# Substitutions in a minibinder against chorismate mutase

The starting design is a 93-residue minibinder that lays two helices against a chorismate mutase from Spirochaetaceae.

Target: MVTAVRGATTVEFDTESDTIDRVLELVDNLFESNKLEEFNIISIIFSVTDDLVAINPAAALRAKGGYGDYPLFCTQEPKSIGALKQAIRVLITWNGDGTKGIPCYLHNAKVLRPDLV

Starting design: QAQELQELQQQLMQRQRQRRARRRQNGPGAETDQQDLAELEQDAQLRKQIRKLARQRRQQRQQQQQGQQGGQQQQQYYDADDAAYLQQQRQHQ

Modelled complex:
């Protein structure tokens, strides 16, 4: 059964290493919480705010995290008034067992989902 | 096995915390970034070990369920195990 989940994090410094750390933290949390296996992944799609330019999150995940053989994509997050800065959002879609996806909102991205506490 | 998995998860989390502290103390500079990138490369092996152990634990739980219900049959495990090190595990408590 096709299942999807969203998550988000923020980056403190627009550097390659901080971005990689934050992307890996976010994706690792989503994989653990949802018991994901790479062979079940359909796609992982990131968005980034335009103030983050050091490294593409999809490239960071592919090169440094050992996550590899499924489609990764990254797009720019639409601008809006009051939008969270230095943010990376992710959508993971997988072939699941019917269990609802468990979202993950880290660091300053917790403001996007205050209802999740 | 559960203790080993949690120890490796805590190790990875501690390395991430140390990198964040260094970035805050030293600021975003080329030397700090290069040191952190080298550590991230080393972390990739730790992530592989964590995924392997978590998959093994999941498979062991499936074998116990199958053994209790009618025989020693192996089920293919399809759930992800790579995010376990970023969540607190209550299994040793």
């Amino acid at each position: 059964m096709v299942t999807a989940v969203r998550g988000a994090t923020t980056v403190e410094f627009d550097t390659e290493s901080d971005t990689i750390d934050r992307v890996l933290e976010l994706v690792d949390n989503l994989f653990e919480s949802n018991k994901l296996e790479e062979f079940n992944i359909i796609s992982i799609i990131f968005s980034v705010t335009d103030d983050l330019v050091a490294i593409n999150p999809a490239a960071a995940l592919r090169a440094k995290g050992g996550y590899g053989d499924y489609p990764l994509f990254c797009t720019q997050e639409p601008k809006s008034i009051g939008a969270l800065k230095q943010a990376i959002r992710v959508l993971i879609t997988w072939n699941g067992d019917g269990t609802k996806g468990i979202p993950c909102y880290l660091h300053n991205a917790k403001v996007l989902r205050p209802d999740l506490v | 096995q559960a203790q080993e998995l949690q120890e490796l998860q805590q190790q990875l989390m501690q390395r991430q915390r140390q990198r964040r502290a260094r970035r805050r103390q030293n600021g975003p500079g080329a030397e700090t970034d290069q040191q952190d990138l080298a550590e991230l490369e080393q972390d990739a092996q730790l992530r592989k070990q964590i995924r392997k152990l978590a998959r093994q634990r999941r498979q062991q739980r499936q074998q116990q369920q199958q053994g209790q219900q009618g025989g020693q049959q192996q089920q293919q495990y399809y759930d992800a195990d790579d995010a376990a090190y970023l969540q607190q595990q209550r299994q040793h408590q």

On binder helix 1, R19, R20, R23 and R24 form salt bridges with target E12, D18, D21 and E25. Helix 2 runs past target S17, I20 and L24, then offers arginines to target D28 and E37. All structures and outcomes here come from computation, not from experiment.

Each round alters the current lead, initially this design, and is compared with it.

## Round 1

What does D33E, in helix 2, do?

Result: Computed binding goes up, and D33E is kept. Binder D33 hydrogen-bonds to target S17 and its backbone. The longer glutamate retains these bonds, packs against S17 and reaches the backbone of target E16 as the pose shifts. The extra reach probably helps, despite E16's nearby negative charge.

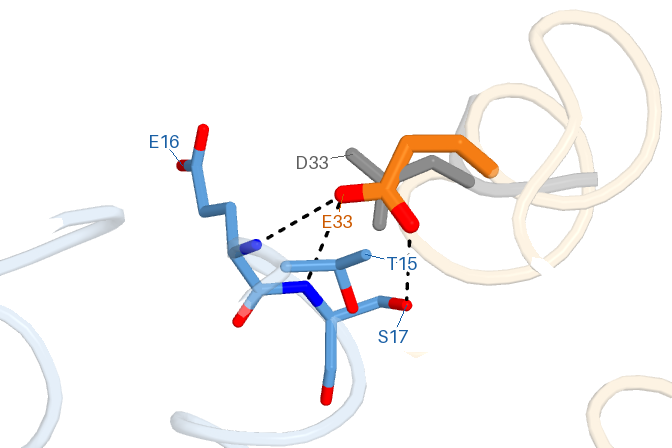
D33E beside target T15, E16 and S17, with the old side chain gray, the new one orange and target residues blue. These views use one predicted model apiece and draw its polar contacts as dashes; the discussion ignores those that don't recur across predictions.

## Round 2

How does M13K+L40I fare?

Result: The pair is predicted to strengthen binding and joins the lead. In helix 1, binder K13 forms a salt bridge with target E32, where methionine had no steady partner. In helix 2, branched I40 keeps leucine's packing against target S17 and I20 and adds D21 and K64. Either change could be responsible.

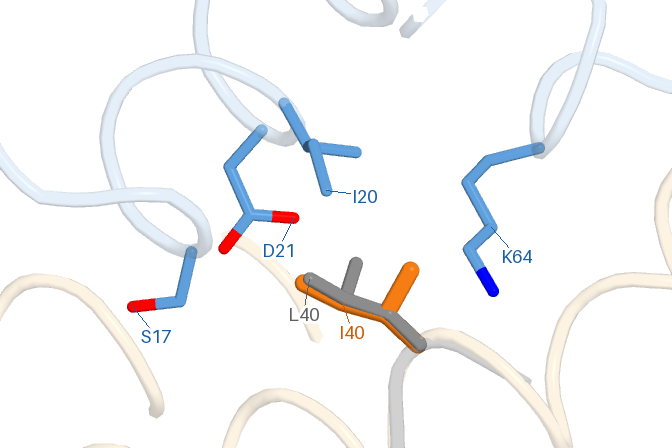
L40I with target S17, I20, D21 and K64.

## Round 3

What follows from K13N+E41W?

Result: Predicted binding is reduced. Binder K13 loses its salt bridge to target E32, and binder E41 loses its bridge to target K64. Neither neutral replacement finds a steady contact, suggesting that at least one charge pair matters.

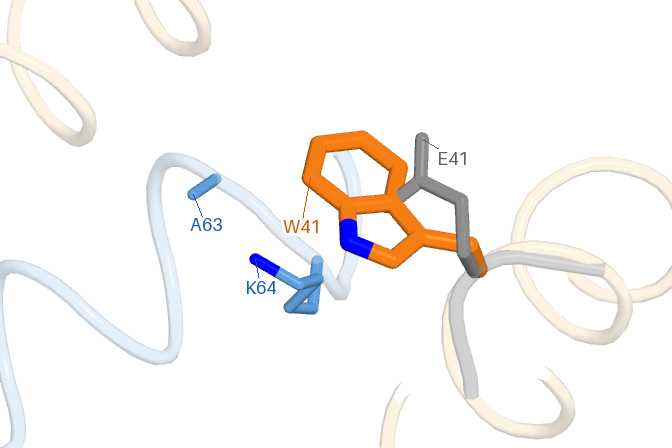
E41W near target A63 and K64.

## Round 4

What happens with R47Q+R51K, both in helix 2?

Result: Computed binding goes down sharply. In the lead, both arginines pair with target D28, while R47 lies against target L24 and G65, and R51 against E38, G66 and Y67. The variant cannot be placed reliably, so its contacts are unknown.

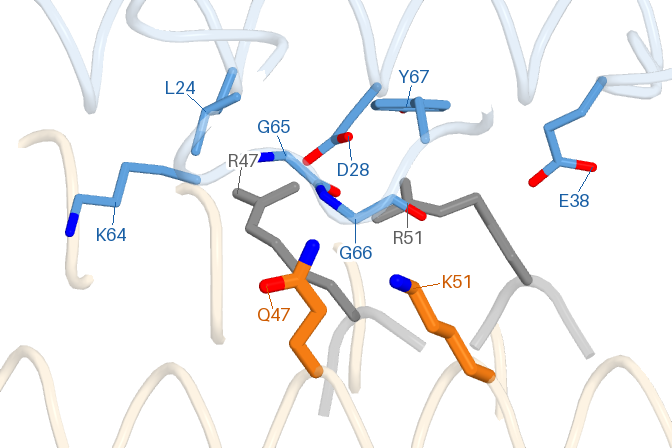
R47Q+R51K laid onto the earlier design's pose, with target L24, D28, E38 and K64 through Y67.

## Round 5

How does helix 1 take L12K+R19N?

Result: The design is predicted to bind far worse. Binder K12 gains a salt bridge to target D28, which leucine only grazed, but N19 gives up arginine's bridge to target D21. The pose shifts, and binder R20 trades target E25 for D21. Losing R19 may unsettle the helix, although K12 could also contribute.

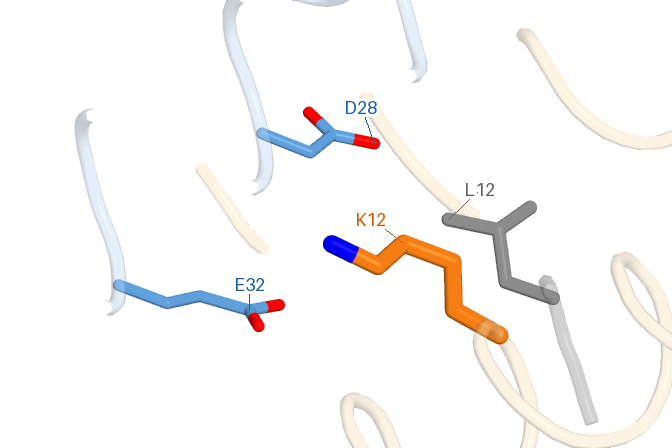
L12K with target D28 and E32.

## Round 6

What is the effect of L37M+R51S?

Result: Predicted binding is essentially unchanged, so the lead stays. Flexible binder M37 adds target I20 to leucine's contacts with E16 and S17. Short S51 loses all of arginine's contacts, including target D28 and Y67. Either R51 is dispensable or methionine offsets its loss.

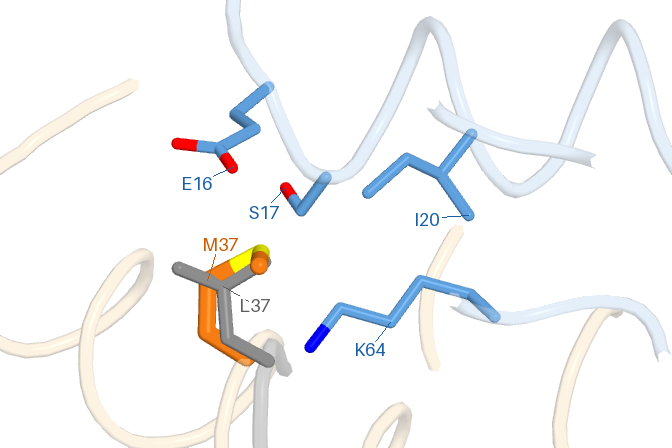
L37M with target E16, S17, I20 and K64.

## Round 7

What does R47Q do alone?

Result: It is predicted to weaken binding. Glutamine still touches target G65 but loses the salt bridge to D28 and the packing against L24, and the pose shifts. Arginine's charge and length both seem useful. The drop is smaller than in round 4, suggesting that R51K added to that loss.

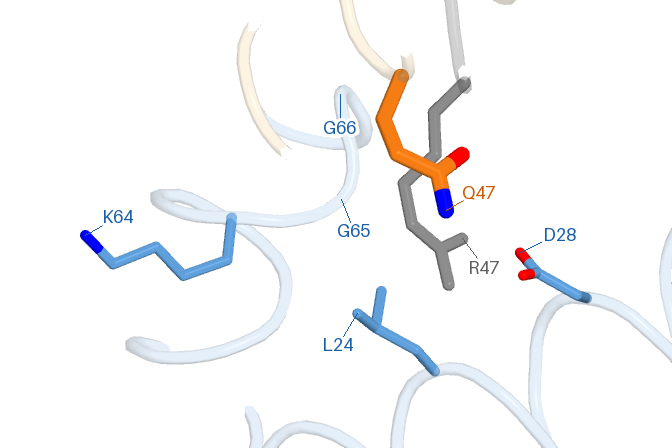
R47Q with target L24, D28, K64, G65 and G66.

## Round 8

How does A44L+R58F, in helix 2, compare?

Result: Predicted binding is stronger, and both substitutions are carried forward. Binder L44 reaches target K64, where alanine made no steady contact. Binder F58 exchanges arginine's salt bridge with target E37 for packing against E38, while binder R51 and R61 gain bridges to E37 and E38, respectively. Nonpolar groups can rest on the carbon stems of charged residues, which may explain the gain, but neither substitution is isolated.

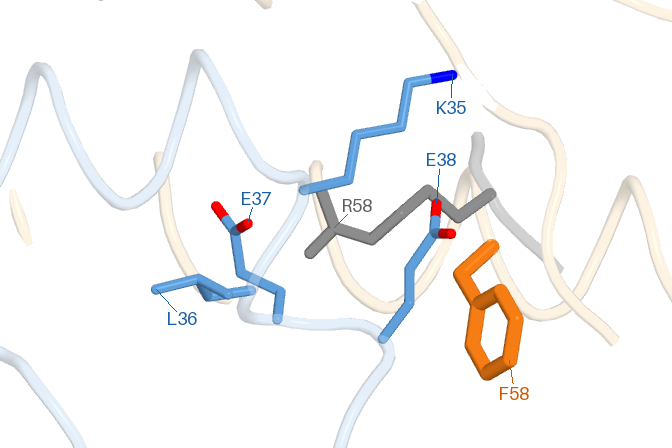
R58F with target K35, L36, E37 and E38.

## Round 9

Does Q18A+R55K alter predicted binding?

Result: Computed binding holds about level, and the lead is retained. Neither binder position, 18 in helix 1 or 55 in helix 2, has a steady target contact before or after.

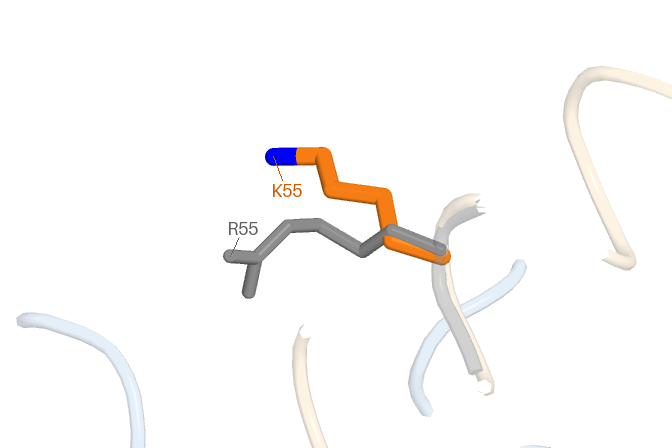
R55K, with no target residue close enough to draw.

## Round 10

What about R55K+A83L?

Result: Predicted binding is effectively unchanged, leaving the lead in place. Binder K55 again has no partner, and the added bulk at position 83, in helix 3, finds no target surface.

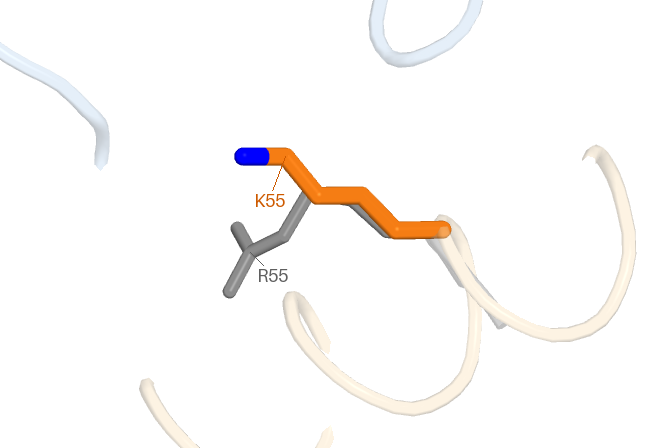
R55K, without any target residue near enough to show.

## Round 11

Where does D36N+R55K lead?

Result: This variant is predicted to bind worse. Binder residue 36, in helix 2, only brushes target S17 in either form, while binder E33 trades its hydrogen bond to the target E16 backbone for one to T15. R55K seemed tolerated earlier, so suspicion falls on D36N, though its own contacts offer no explanation.

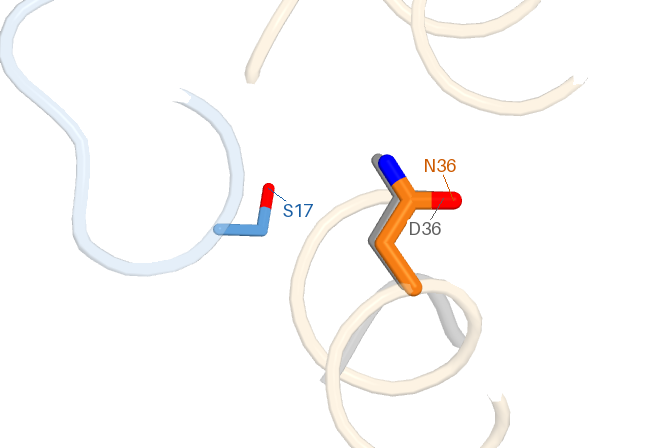
D36N beside target S17.

## Round 12

What comes of R19L+F58L?

Result: Predicted binding is much weaker. Uncharged binder L19 cannot maintain the salt bridge to target D21, and binder L58 packs against target F39 instead of E38. As in round 5, the pose shifts, binder R20 swaps target E25 for D21, and binder R23 leaves target F13. The recurrence implicates the loss of R19, without clearing F58L.

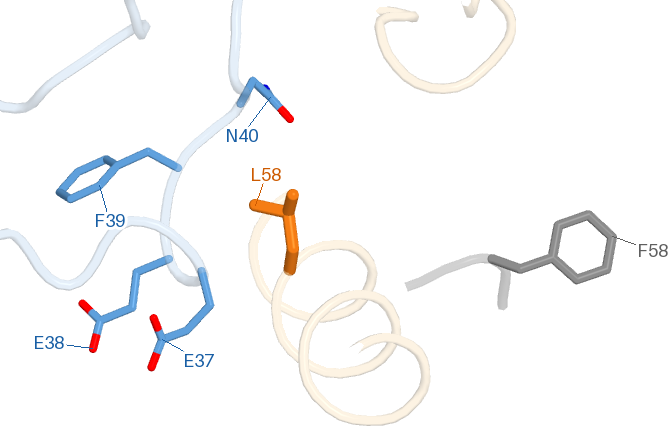
F58L with target E37, E38, F39 and N40, the old binder laid onto the new pose.

## Round 13

How does A54S+Q88H compare?

Result: Computed binding stays about the same, and neither substitution is kept. In helix 2, binder S54 is small enough to sit against target E37 as alanine did. Binder loop position 88 has no steady contact either way.

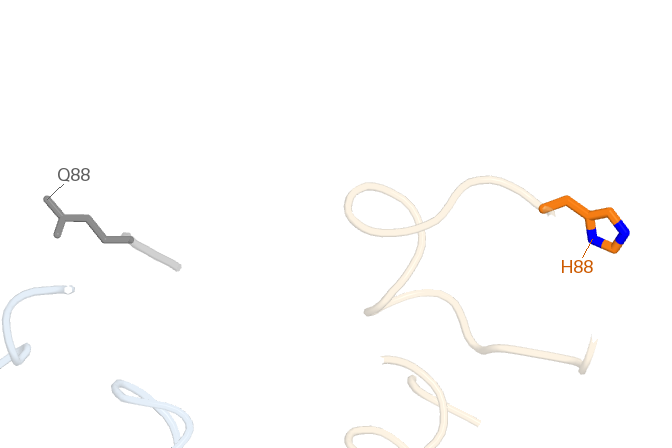
Q88H, the old binder laid onto the new pose, with no target residue close enough to draw.

## Round 14

What does R47K+L86N bring?

Result: Predicted binding is greatly reduced. Binder K47 keeps the salt bridge to target D28 and gains Y67, but loses L24 and the hydrogen bond to the G65 backbone. Binder R51 also loses D28. Position 86, in helix 3, stays off the interface, so the likelier cause is that lysine cannot reproduce arginine's broad, hydrogen-bonding tip. An effect of L86N on folding remains possible.

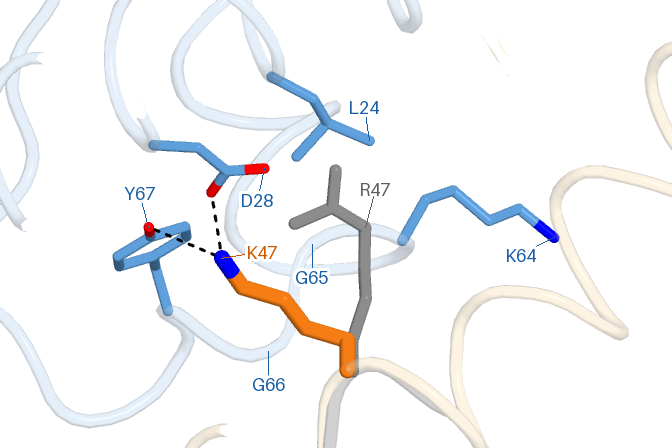
R47K with target L24, D28 and K64 through Y67.

## Round 15

What is the outcome of L12V+H92A?

Result: Predicted binding is largely unchanged, and the lead stands. Shorter binder V12 gives up only a glancing contact with target D28, and position 92, in the binder's tail, has no steady partner before or after.

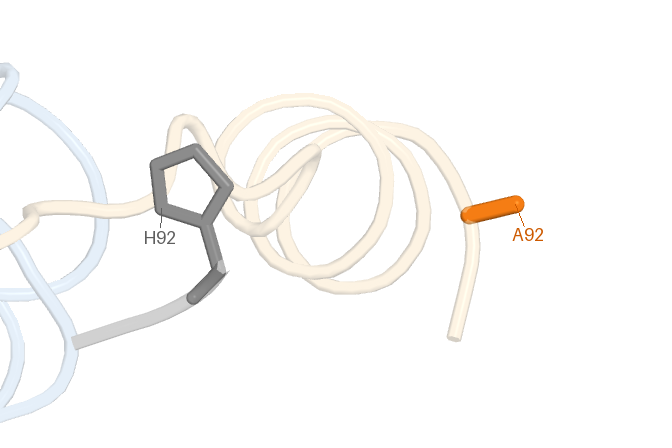
H92A, the old binder laid onto the new pose, with no target residue near enough to show.

## Round 16

What does D36N do alone?

Result: Computed binding goes down, confirming that D36N can account for round 11. Its faint contact with target S17 persists, but binder E33 again moves from the target E16 backbone to T15. Aspartate may help position this part of helix 2, an indirect effect that remains uncertain.

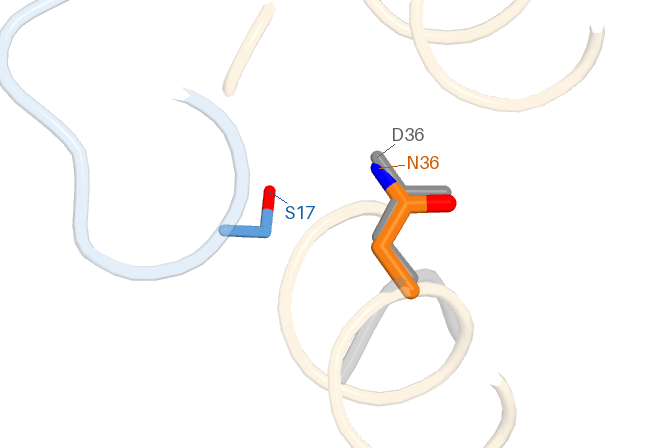
D36N next to target S17.

## Round 17

How does E33A+H92R fare?

Result: The pair is predicted to weaken binding greatly. Binder A33 has no side-chain hydrogen-bond acceptor, so glutamate's bonds to target E16 and S17 disappear. Binder position 92 remains out of contact and tolerated alanine earlier, making E33A the probable cause.

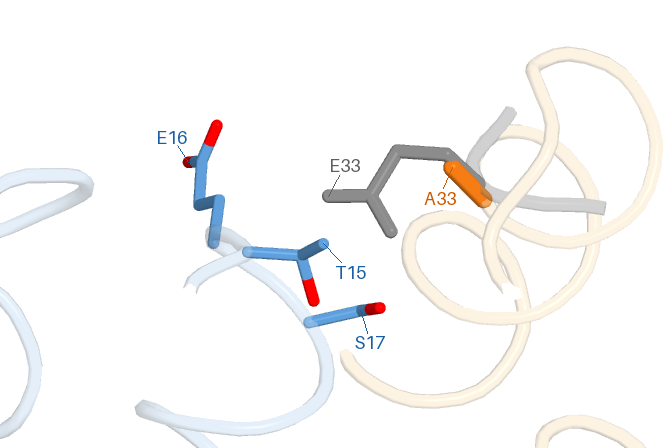
E33A with target T15, E16 and S17.

## What this target wants

The best design is the lead from round 8, carrying M13K+D33E+L40I+A44L+R58F. It has a confidently modelled interface and is predicted to bind far better than the start.

Final design: QAQELQELQQQLKQRQRQRRARRRQNGPGAETEQQDLAEIEQDLQLRKQIRKLARQRFQQRQQQQQGQQGGQQQQQYYDADDAAYLQQQRQHQ

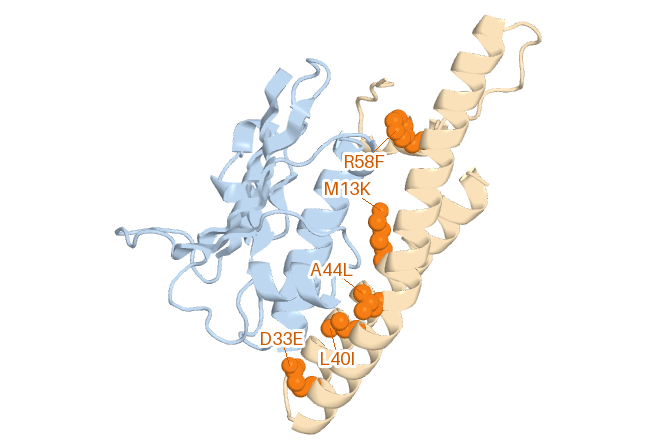
The whole final complex, with the target pale blue, the binder pale orange and side chains that differ from the start as orange spheres.

The predictions favor well-placed positive charges against this acidic surface. Binder R47 has the firmest support, spanning target L24, D28 and G65. Binder R19 facing target D21 also appears important, though it was only changed in pairs. Binder R20, R23 and R24 add salt bridges but were never varied.

At binder position 33, the predictions favor glutamate, which hydrogen-bonds to the target backbone at E16 and S17, with aspartate nearby at 36. The lead also uses nonpolar binder I40 against target I20, L44 against K64 and F58 against E38, plus the charge pairs of binder K13 with target E32 and binder E41 with target K64. Their individual contributions are unresolved.

The predictions argue against glutamine at binder position 47 and asparagine at 36, and probably against lysine at 47, neutral residues at 19 and alanine at 33. Substitutions at binder positions without steady contacts, such as 18, 55, 83 and 88, show no predicted benefit.